# Reading a minibinder's interface with a haem-NO-binding protein

The starting design is a 69-residue minibinder that lays helix 3 along a largely hydrophobic patch of its target, a haem-NO-binding protein from Rhodobacterales. Helices 2 and 4 add flanking contacts.

Target sequence: MKGVVFVELIRMAESVMGEEAVDDILESVDLESDGAFSVVGNYPCSELMALVDAFGTYLDAPVDALQAKFGHWMFARFVEGYPAFFEGKHDGFDMLDSIENEVHVEVRKLYPEVELPTFATERPGEGQLKMVYASERPLQHFCRGMLESCMDHFGHTYTVDMQESSAQGQHRAEFLVQKVA

Starting design: HREVVDRVIELLRNEQVEEAFRVAERYTRENPGMPPRLARAFFAVHDLPLMSDDDNTIEIAVDLLEAVR

Here is the predicted structure of the unmutated complex.
């Protein structure tokens, strides 16, 4: 995993539990990186999972809930940092469409075999969006967190039904989002 | 816009990735009327290293920036 993932996770953890608690946790976890991550570096996924487990233990929170919290945090950071990209969307469904259809499509045009998760969307009915997360990374709940923050950002009232499936190193989750009238 | 794109490319090529993020974020916040293609490209500079494990994420980000007008 790229070091930027770890840097952002640590920043979120500091915002929730404070720098001293995070420093203590980083010193207690046996990481090859020694808790010092460079945004350009590559680190084992096992080190990410070890950090998520340690933060979850401190917060008395399940791993899936902590991933969703990280998704909420990252979405807020992207909206704050890149408002010109996000302000052009009409509602939460348009926003959810845009990552795959406006950003990752351009990456795949240049690099058709790039290692990149998919966020396929469709509109099965009125007030409904279906999103399929598919990746080699087990970050379905991070995707759920970003989805939730996206809908909340536009002030929607909604429900989310999540159906997980995985096969042979591919993590897949299907989200059915329904706006509530 | 070309000057800021060249600045971000230079920073990425020098492995100053955090500074590249800060420059792209600051420009995006300060220029709400920027071309949509440029706004997408600057978002992608940050999104790509977060979402992809590809060894070439910096090179891909540079190529995306070189493609914008």
């Amino acid at each position: 995993m790229k070091g930027v993932v770890f840097v952002e996770l640590i920043r979120m953890a500091e915002s929730v539990m404070g720098e001293e608690a995070v420093d203590d946790i980083l010193e207690s976890v046996d990481l090859e990186s020694d808790g010092a991550f460079s945004v350009v570096g590559n680190y084992p996924c096992s080190e990410l999972m070890a950090l998520v487990d340690a933060f979850g233990t401190y917060l008395d929170a399940p791993v899936d809930a902590l991933q969703a919290k990280f998704g909420h945090w990252m979405f807020a950071r992207f909206v704050e940092g890149y408002p010109a990209f996000f302000e052009g969307k009409h509602d939460g469904f348009d926003m959810l469409d845009s990552i795959e259809n406006e950003v990752h499509v351009e990456v795949r045009k240049l690099y058709p075999e790039v290692e990149l998760p998919t966020f396929a969307t469709e509109r099965p009915g009125e007030g409904q969006l279906k999103m399929v997360y598919a990746s080699e990374r087990p970050l379905q709940h991070f995707c759920r967190g970003m989805l939730e923050s996206c809908m909340d950002h536009f002030g929607h009232t909604y429900t989310v039904d999540m159906q997980e499936s995985s096969a042979q190193g591919q993590h897949r989750a299907e989200f059915l989002v329904q706006k509530v009238a | 816009h070309r000057e800021v794109v060249d600045r971000v490319i230079e920073l990425l090529r020098n492995e100053q990735v955090e500074e590249a993020f800060r420059v792209a974020e600051r420009y995006t916040r300060e220029n709400p009327g920027m071309p949509p293609r440029l706004a997408r490209a600057f978002f992608a500079v940050h999104d790509l290293p977060l979402m992809s494990d590809d060894d070439n994420t910096i090179e891909i980000a540079v190529d995306l920036l070189e493609a914008v007008r």

All structures and binding outcomes here are computed predictions, not measurements. Each candidate is made from, and compared with, the best design so far.

## Helix 3 and its surroundings

Problem: Binder Ala39 rests on target Ala84 and Phe85, and binder Arg40 on target Phe85 and Glu102. Would A39P with R40Q likely compromise the binder's hold?

Solution: Yes, the predicted hold is far weaker, and no reliable pose emerges. Proline may disrupt helix 3, though its effect cannot be separated from losing arginine.

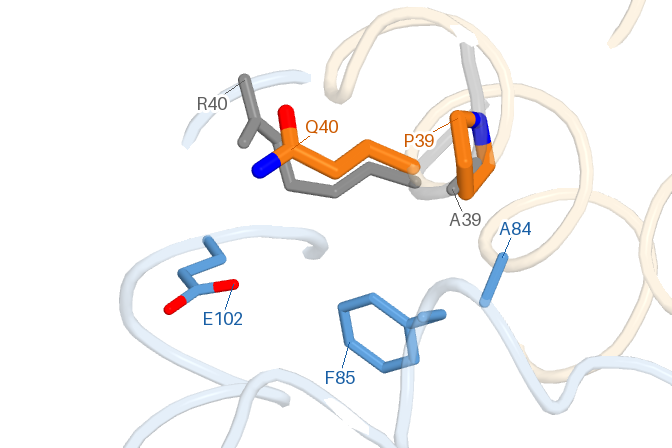
A39P and R40Q overlaid on the earlier pose, with old side chains gray, new ones orange, and target Ala84, Phe85 and Glu102 blue. The close-ups each come from a single predicted structure, whose polar contacts are dashed; the text follows the consensus of the predictions, so the two can differ.

Problem: Binder Phe43 nestles among target Phe78, Tyr82, Phe85, Phe86, Ile99 and Val103; binder Glu59 grazes target Tyr111. Is predicted binding impaired by F43A with E59Q?

Solution: Yes, severely, and the modelled placement becomes uncertain. Alanine probably leaves the hydrophobic pocket unfilled.

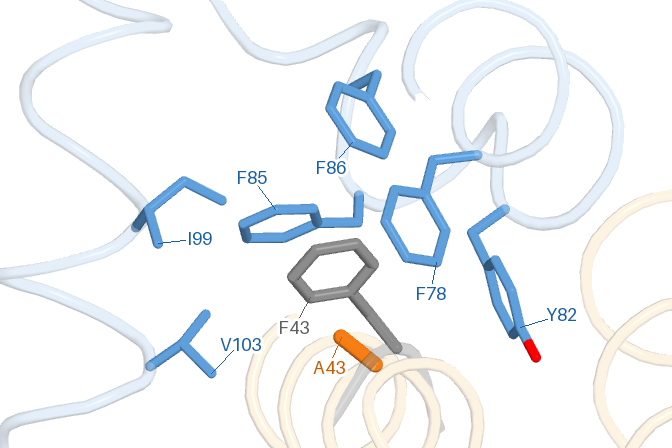
F43A overlaid on the earlier pose, among target Phe78, Tyr82, Phe85 and Phe86.

Problem: Binder Met51 contacts target Phe142 and Met146, and its backbone hydrogen-bonds to target Arg137. Binder Asp55 brushes target Lys2 and Asn42. Would modelled binding be better or worse after M51E with D55L?

Solution: Far worse, with no trustworthy pose predicted. Burying glutamate's charge among nonpolar side chains is a likely cost.

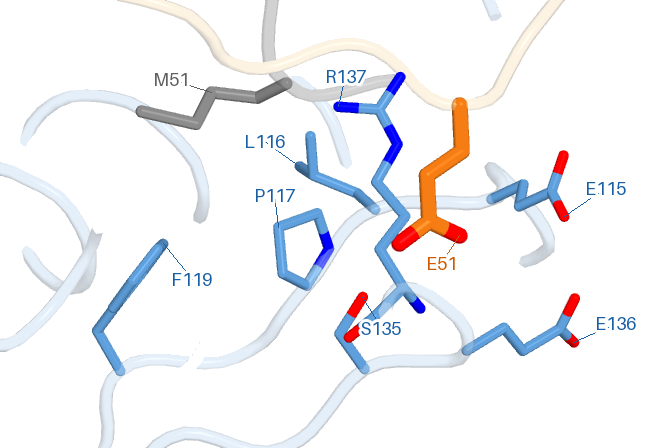
M51E overlaid on the earlier pose, near target Pro117, Phe119 and Arg137.

Problem: Binder Leu50 lies against target Val5, Met74 and Phe78, its backbone bonding to target Arg137; binder Glu59 skims target Tyr111. Is computed binding diminished by L50P with E59R?

Solution: Yes, greatly, and the model finds no convincing arrangement. Proline plausibly both removes packing and distorts the end of helix 3.

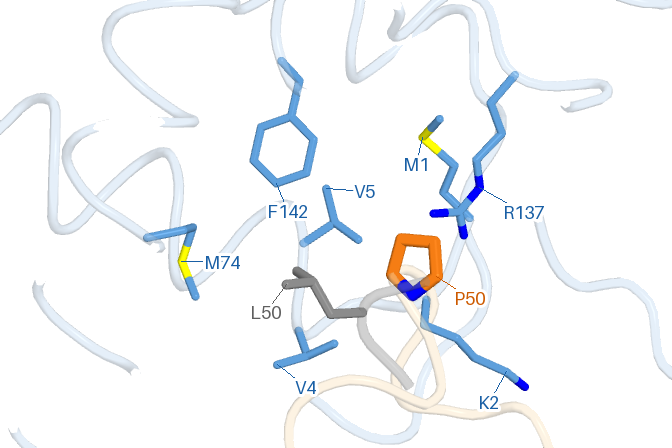
L50P overlaid on the earlier pose, near target Val5, Met74 and Arg137.

Problem: Binder Asp47 hydrogen-bonds to target His104, and binder Asp63 to target Tyr111. Is the D47L, D63S candidate expected to bind worse?

Solution: No, about equally in the prediction, and it is not kept. Binder Leu47 meets target Phe78, while binder Ser63 only grazes target Leu110 and Tyr111. New packing may offset the lost hydrogen bonds.

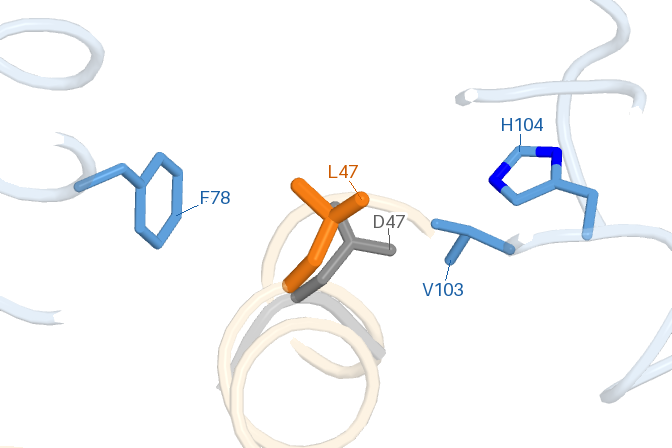
D47L beside target Phe78, Val103 and His104.

Problem: Binder Met34 touches target Ala84 from a loop, and binder Phe43 fills the aromatic pocket. What is the predicted binding verdict on M34F with F43T?

Solution: Unfavorable: much weaker computed binding, without a dependable pose. Small, polar threonine probably suits the pocket poorly, although M34F may contribute.

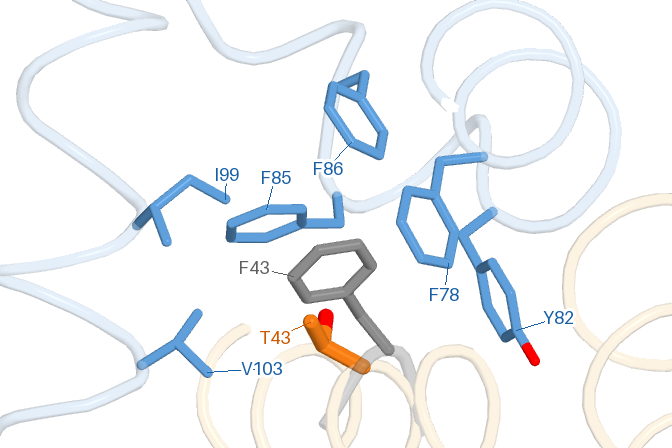
F43T overlaid on the earlier pose, among target Phe78, Tyr82, Phe85 and Val103.

## The flanking helices and the central patch

Problem: Binder Arg29 leans on target Pro83, and binder Leu64, in helix 4, on target Leu110. Would R29K with L64R likely compromise the hold?

Solution: Yes, the predicted hold weakens sharply, leaving the placement unresolved. R29K is conservative, so suspicion falls on putting a charge against the target's leucine.

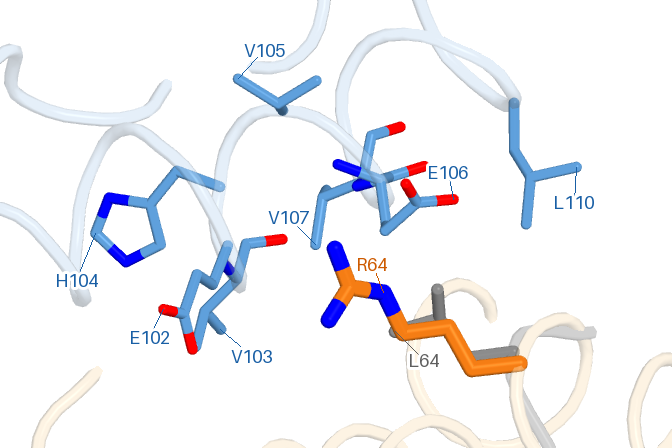
L64R overlaid on the earlier pose, near target Glu106, Val107 and Leu110.

Problem: Binder Phe21, in helix 2, covers target Val4; binder Thr57, in helix 4, scarcely reaches target Lys2. Is modelled binding impaired by F21Q with T57V?

Solution: Yes, heavily, and no pose is predicted with confidence. Glutamine may be too polar to replace the ring against valine.

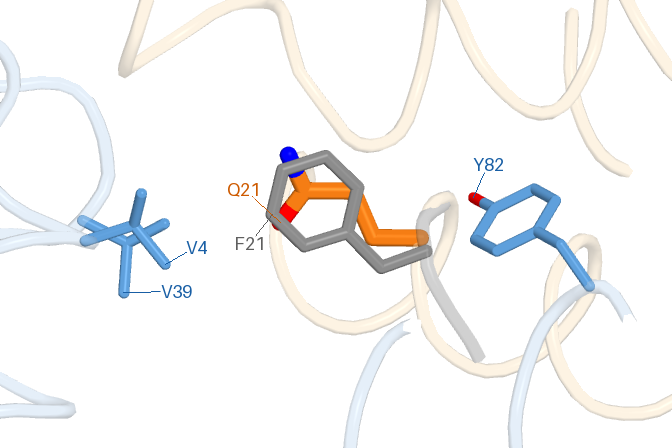
F21Q near target Val4, Val39 and Tyr82.

Problem: Binder Glu25, in helix 2, rests on target Gly81 and Tyr82; binder Asp47 bonds to target His104. Would predicted binding be better or worse after E25Q with D47Y?

Solution: Far better in the model, making this the best design so far. Binder Gln25 adds a hydrogen bond to target Tyr82. Binder Tyr47 keeps the bond to target His104 while packing against it, Ile99 and Val103. Binder Arg40 also gains a salt bridge to target Glu102. Tyrosine offers both packing and bonding, where aspartate and leucine each offered one. That may explain the gain, but neither mutation is tested alone.

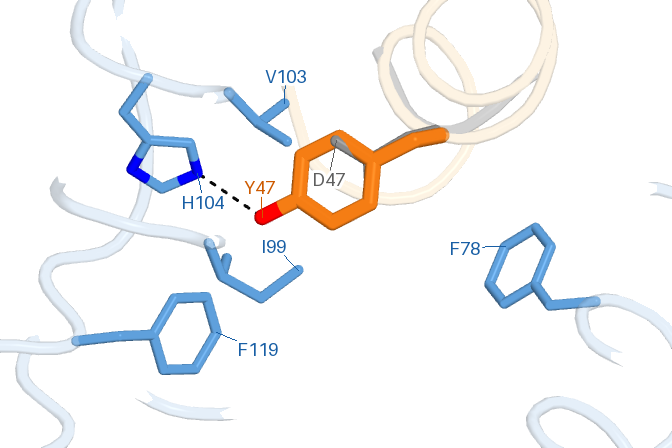
D47Y among target Ile99, Val103 and His104.

Problem: Binder Gln25 now bonds to target Tyr82, and binder Arg40 pairs with target Glu102. Is computed binding diminished by Q25F with R40M?

Solution: Yes, it is predicted to fall. Binder Phe25 still contacts target Gly81 and Tyr82, and binder Met40 target Phe85, Val103 and Glu106. The hydrogen bond and salt bridge vanish, however, suggesting that packing alone cannot replace them.

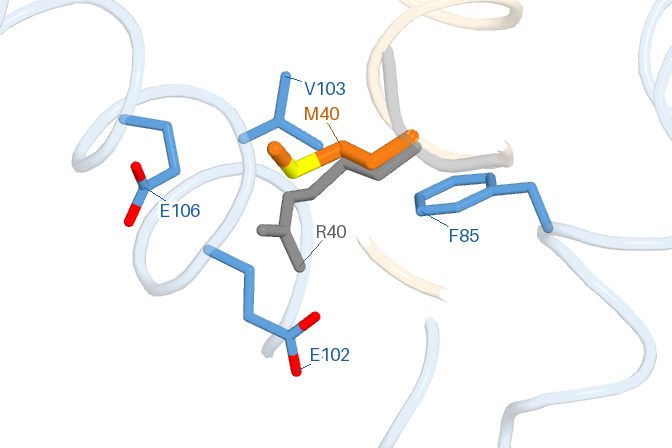
R40M beside target Phe85, Glu102, Val103 and Glu106.

Problem: Binder Phe43 occupies its pocket, and binder Thr57 grazes target Lys2. Is the F43M, T57Y candidate expected to bind worse?

Solution: Yes, modelled binding is worse. Binder Met43 retains much of the pocket but misses target Phe86 and Ile99; binder Tyr57 merely brushes target Lys2 and Val40. A flexible chain probably fills this space less well than a ring.

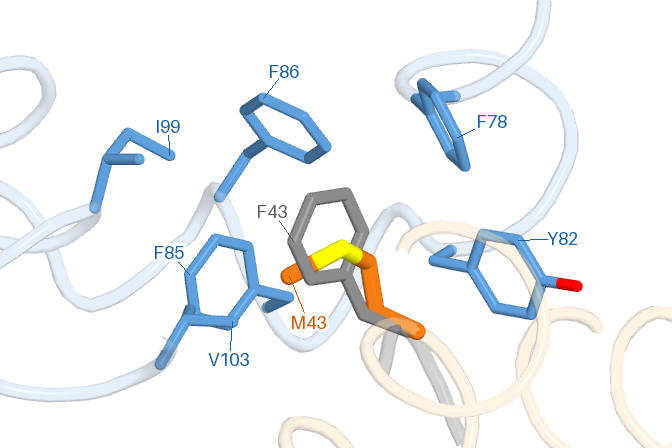
F43M among target Phe78, Tyr82, Phe85, Phe86 and Ile99.

## The end of helix 3, its loop and nearby helix 2

Problem: Binder His46 hydrogen-bonds to target Glu8 and Tyr82, and binder Ser52 to the backbone of target Glu115. What is the predicted binding verdict on H46V with S52H?

Solution: Unfavorable: far weaker computed binding. Binder His52 keeps the backbone bond and adds contact with target Val114 and Leu116. Binder Val46 still meets target Phe78 and Tyr82 but makes no hydrogen bonds, and binder Gln25 loses its bond too. Leaving target Tyr82 without these partners may be costly, as may added bulk in the loop.

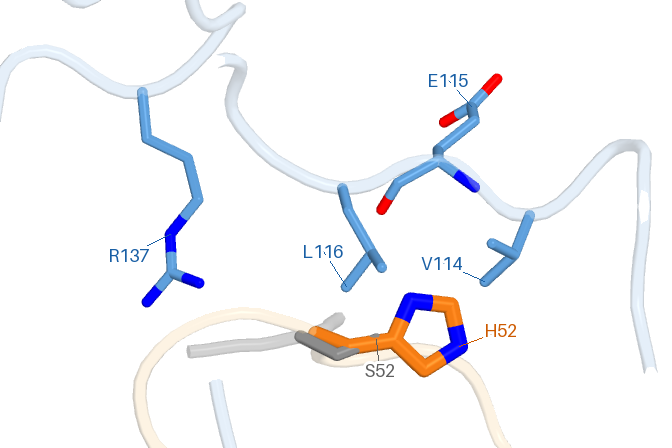
S52H near target Val114, Glu115 and Leu116.

Problem: Binder Val17 sits against target Val39 and Val40; binder Asp53 now only skims target Met1, Lys2, Glu115 and Arg137. Would V17Y with D53K likely compromise the hold?

Solution: Yes, the predicted loss is large. Binder Tyr17 keeps the same partners, and binder Lys53 forms salt bridges with target Glu115 and Glu136. Yet backbone bonds disappear from binder Leu50 and Met51 to target Arg137, and from binder Asp54 to target Lys2. The new pairings may pull this segment out of position.

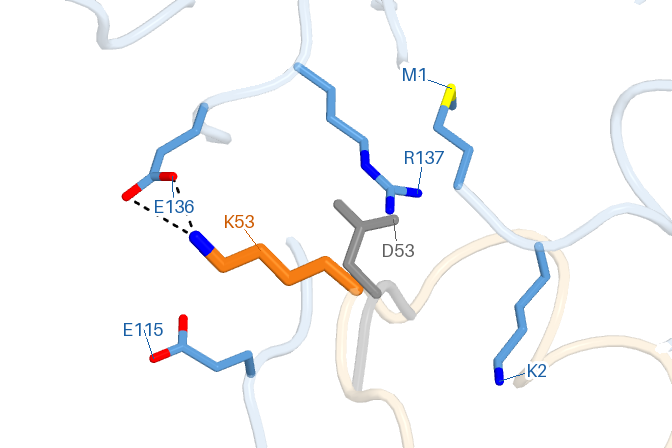
D53K near target Glu115, Glu136 and Arg137.

Problem: Binder His1 has no lasting target contact, and binder Pro49, in helix 3, touches target Val4. Is modelled binding impaired by H1P with P49F?

Solution: Not at all; predicted binding is enhanced, and both mutations carry forward. Binder Phe49 still meets target Val4, while binder Pro1 makes no steady contact. Binder Asp53 gains a hydrogen bond to the backbone of target Met1, and binder Asp55 to target Asn42, though binder His46 loses its bond to target Glu8. Replacing the helical proline may seat the loop better, but P49F is not tested alone.

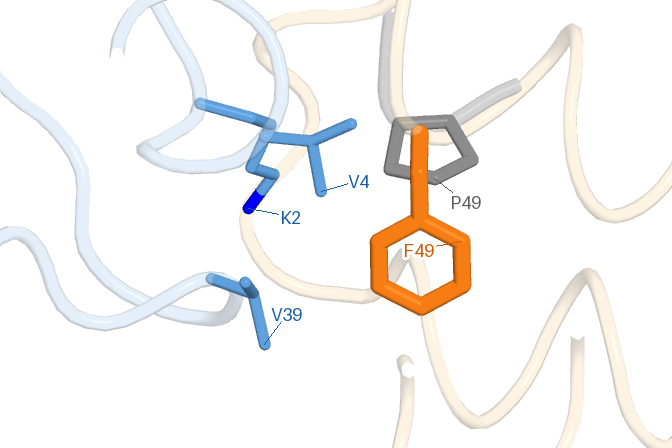
P49F beside target Lys2, Val4 and Val39.

Problem: Binder Phe21 covers target Val4, and binder Ile58, in helix 4, grazes target Val40. Would predicted binding be better or worse after F21Y with I58V?

Solution: Neither; it is expected to be similar, and the candidate is not kept. Binder Tyr21 lightly touches target Val4 and Tyr82, and binder Val58 lacks a steady partner. Retaining a ring may suffice, though contacts alone do not explain the contrast with the F21Q candidate.

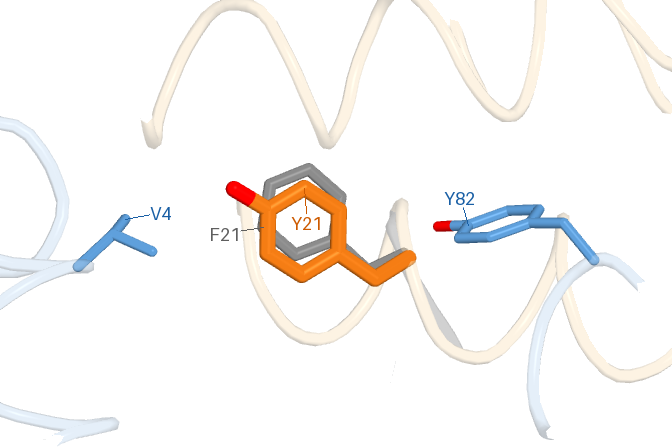
F21Y near target Val4 and Tyr82.

## What this target wants

The best design overall carries H1P, E25Q, D47Y and P49F. It is predicted to bind far better than the start, with a confidently modelled interface.

Final design: PREVVDRVIELLRNEQVEEAFRVAQRYTRENPGMPPRLARAFFAVHYLFLMSDDDNTIEIAVDLLEAVR

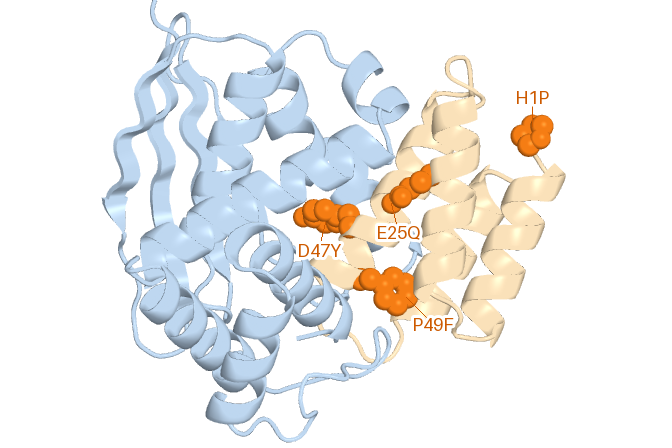
The final complex, with the target pale blue, the binder pale orange and the mutated side chains as orange spheres.

Because mutations come in pairs, preferences at single positions are inferences. The predictions favor a hydrophobic face on binder helix 3: Phe43 in the aromatic pocket, Leu50 and Met51 on nonpolar surfaces, phenylalanine over proline at 49, and a tyrosine at 47 that both packs and bonds. Around it, they favor binder Gln25 and His46 bonding to target Tyr82, binder Arg40 pairing with target Glu102, a ring at binder position 21 and leucine at 64.

They disfavor shrinking binder Phe43, putting proline into helix 3, placing charges on hydrophobic contacts, and trading the backbone bonds around the following loop for new salt bridges.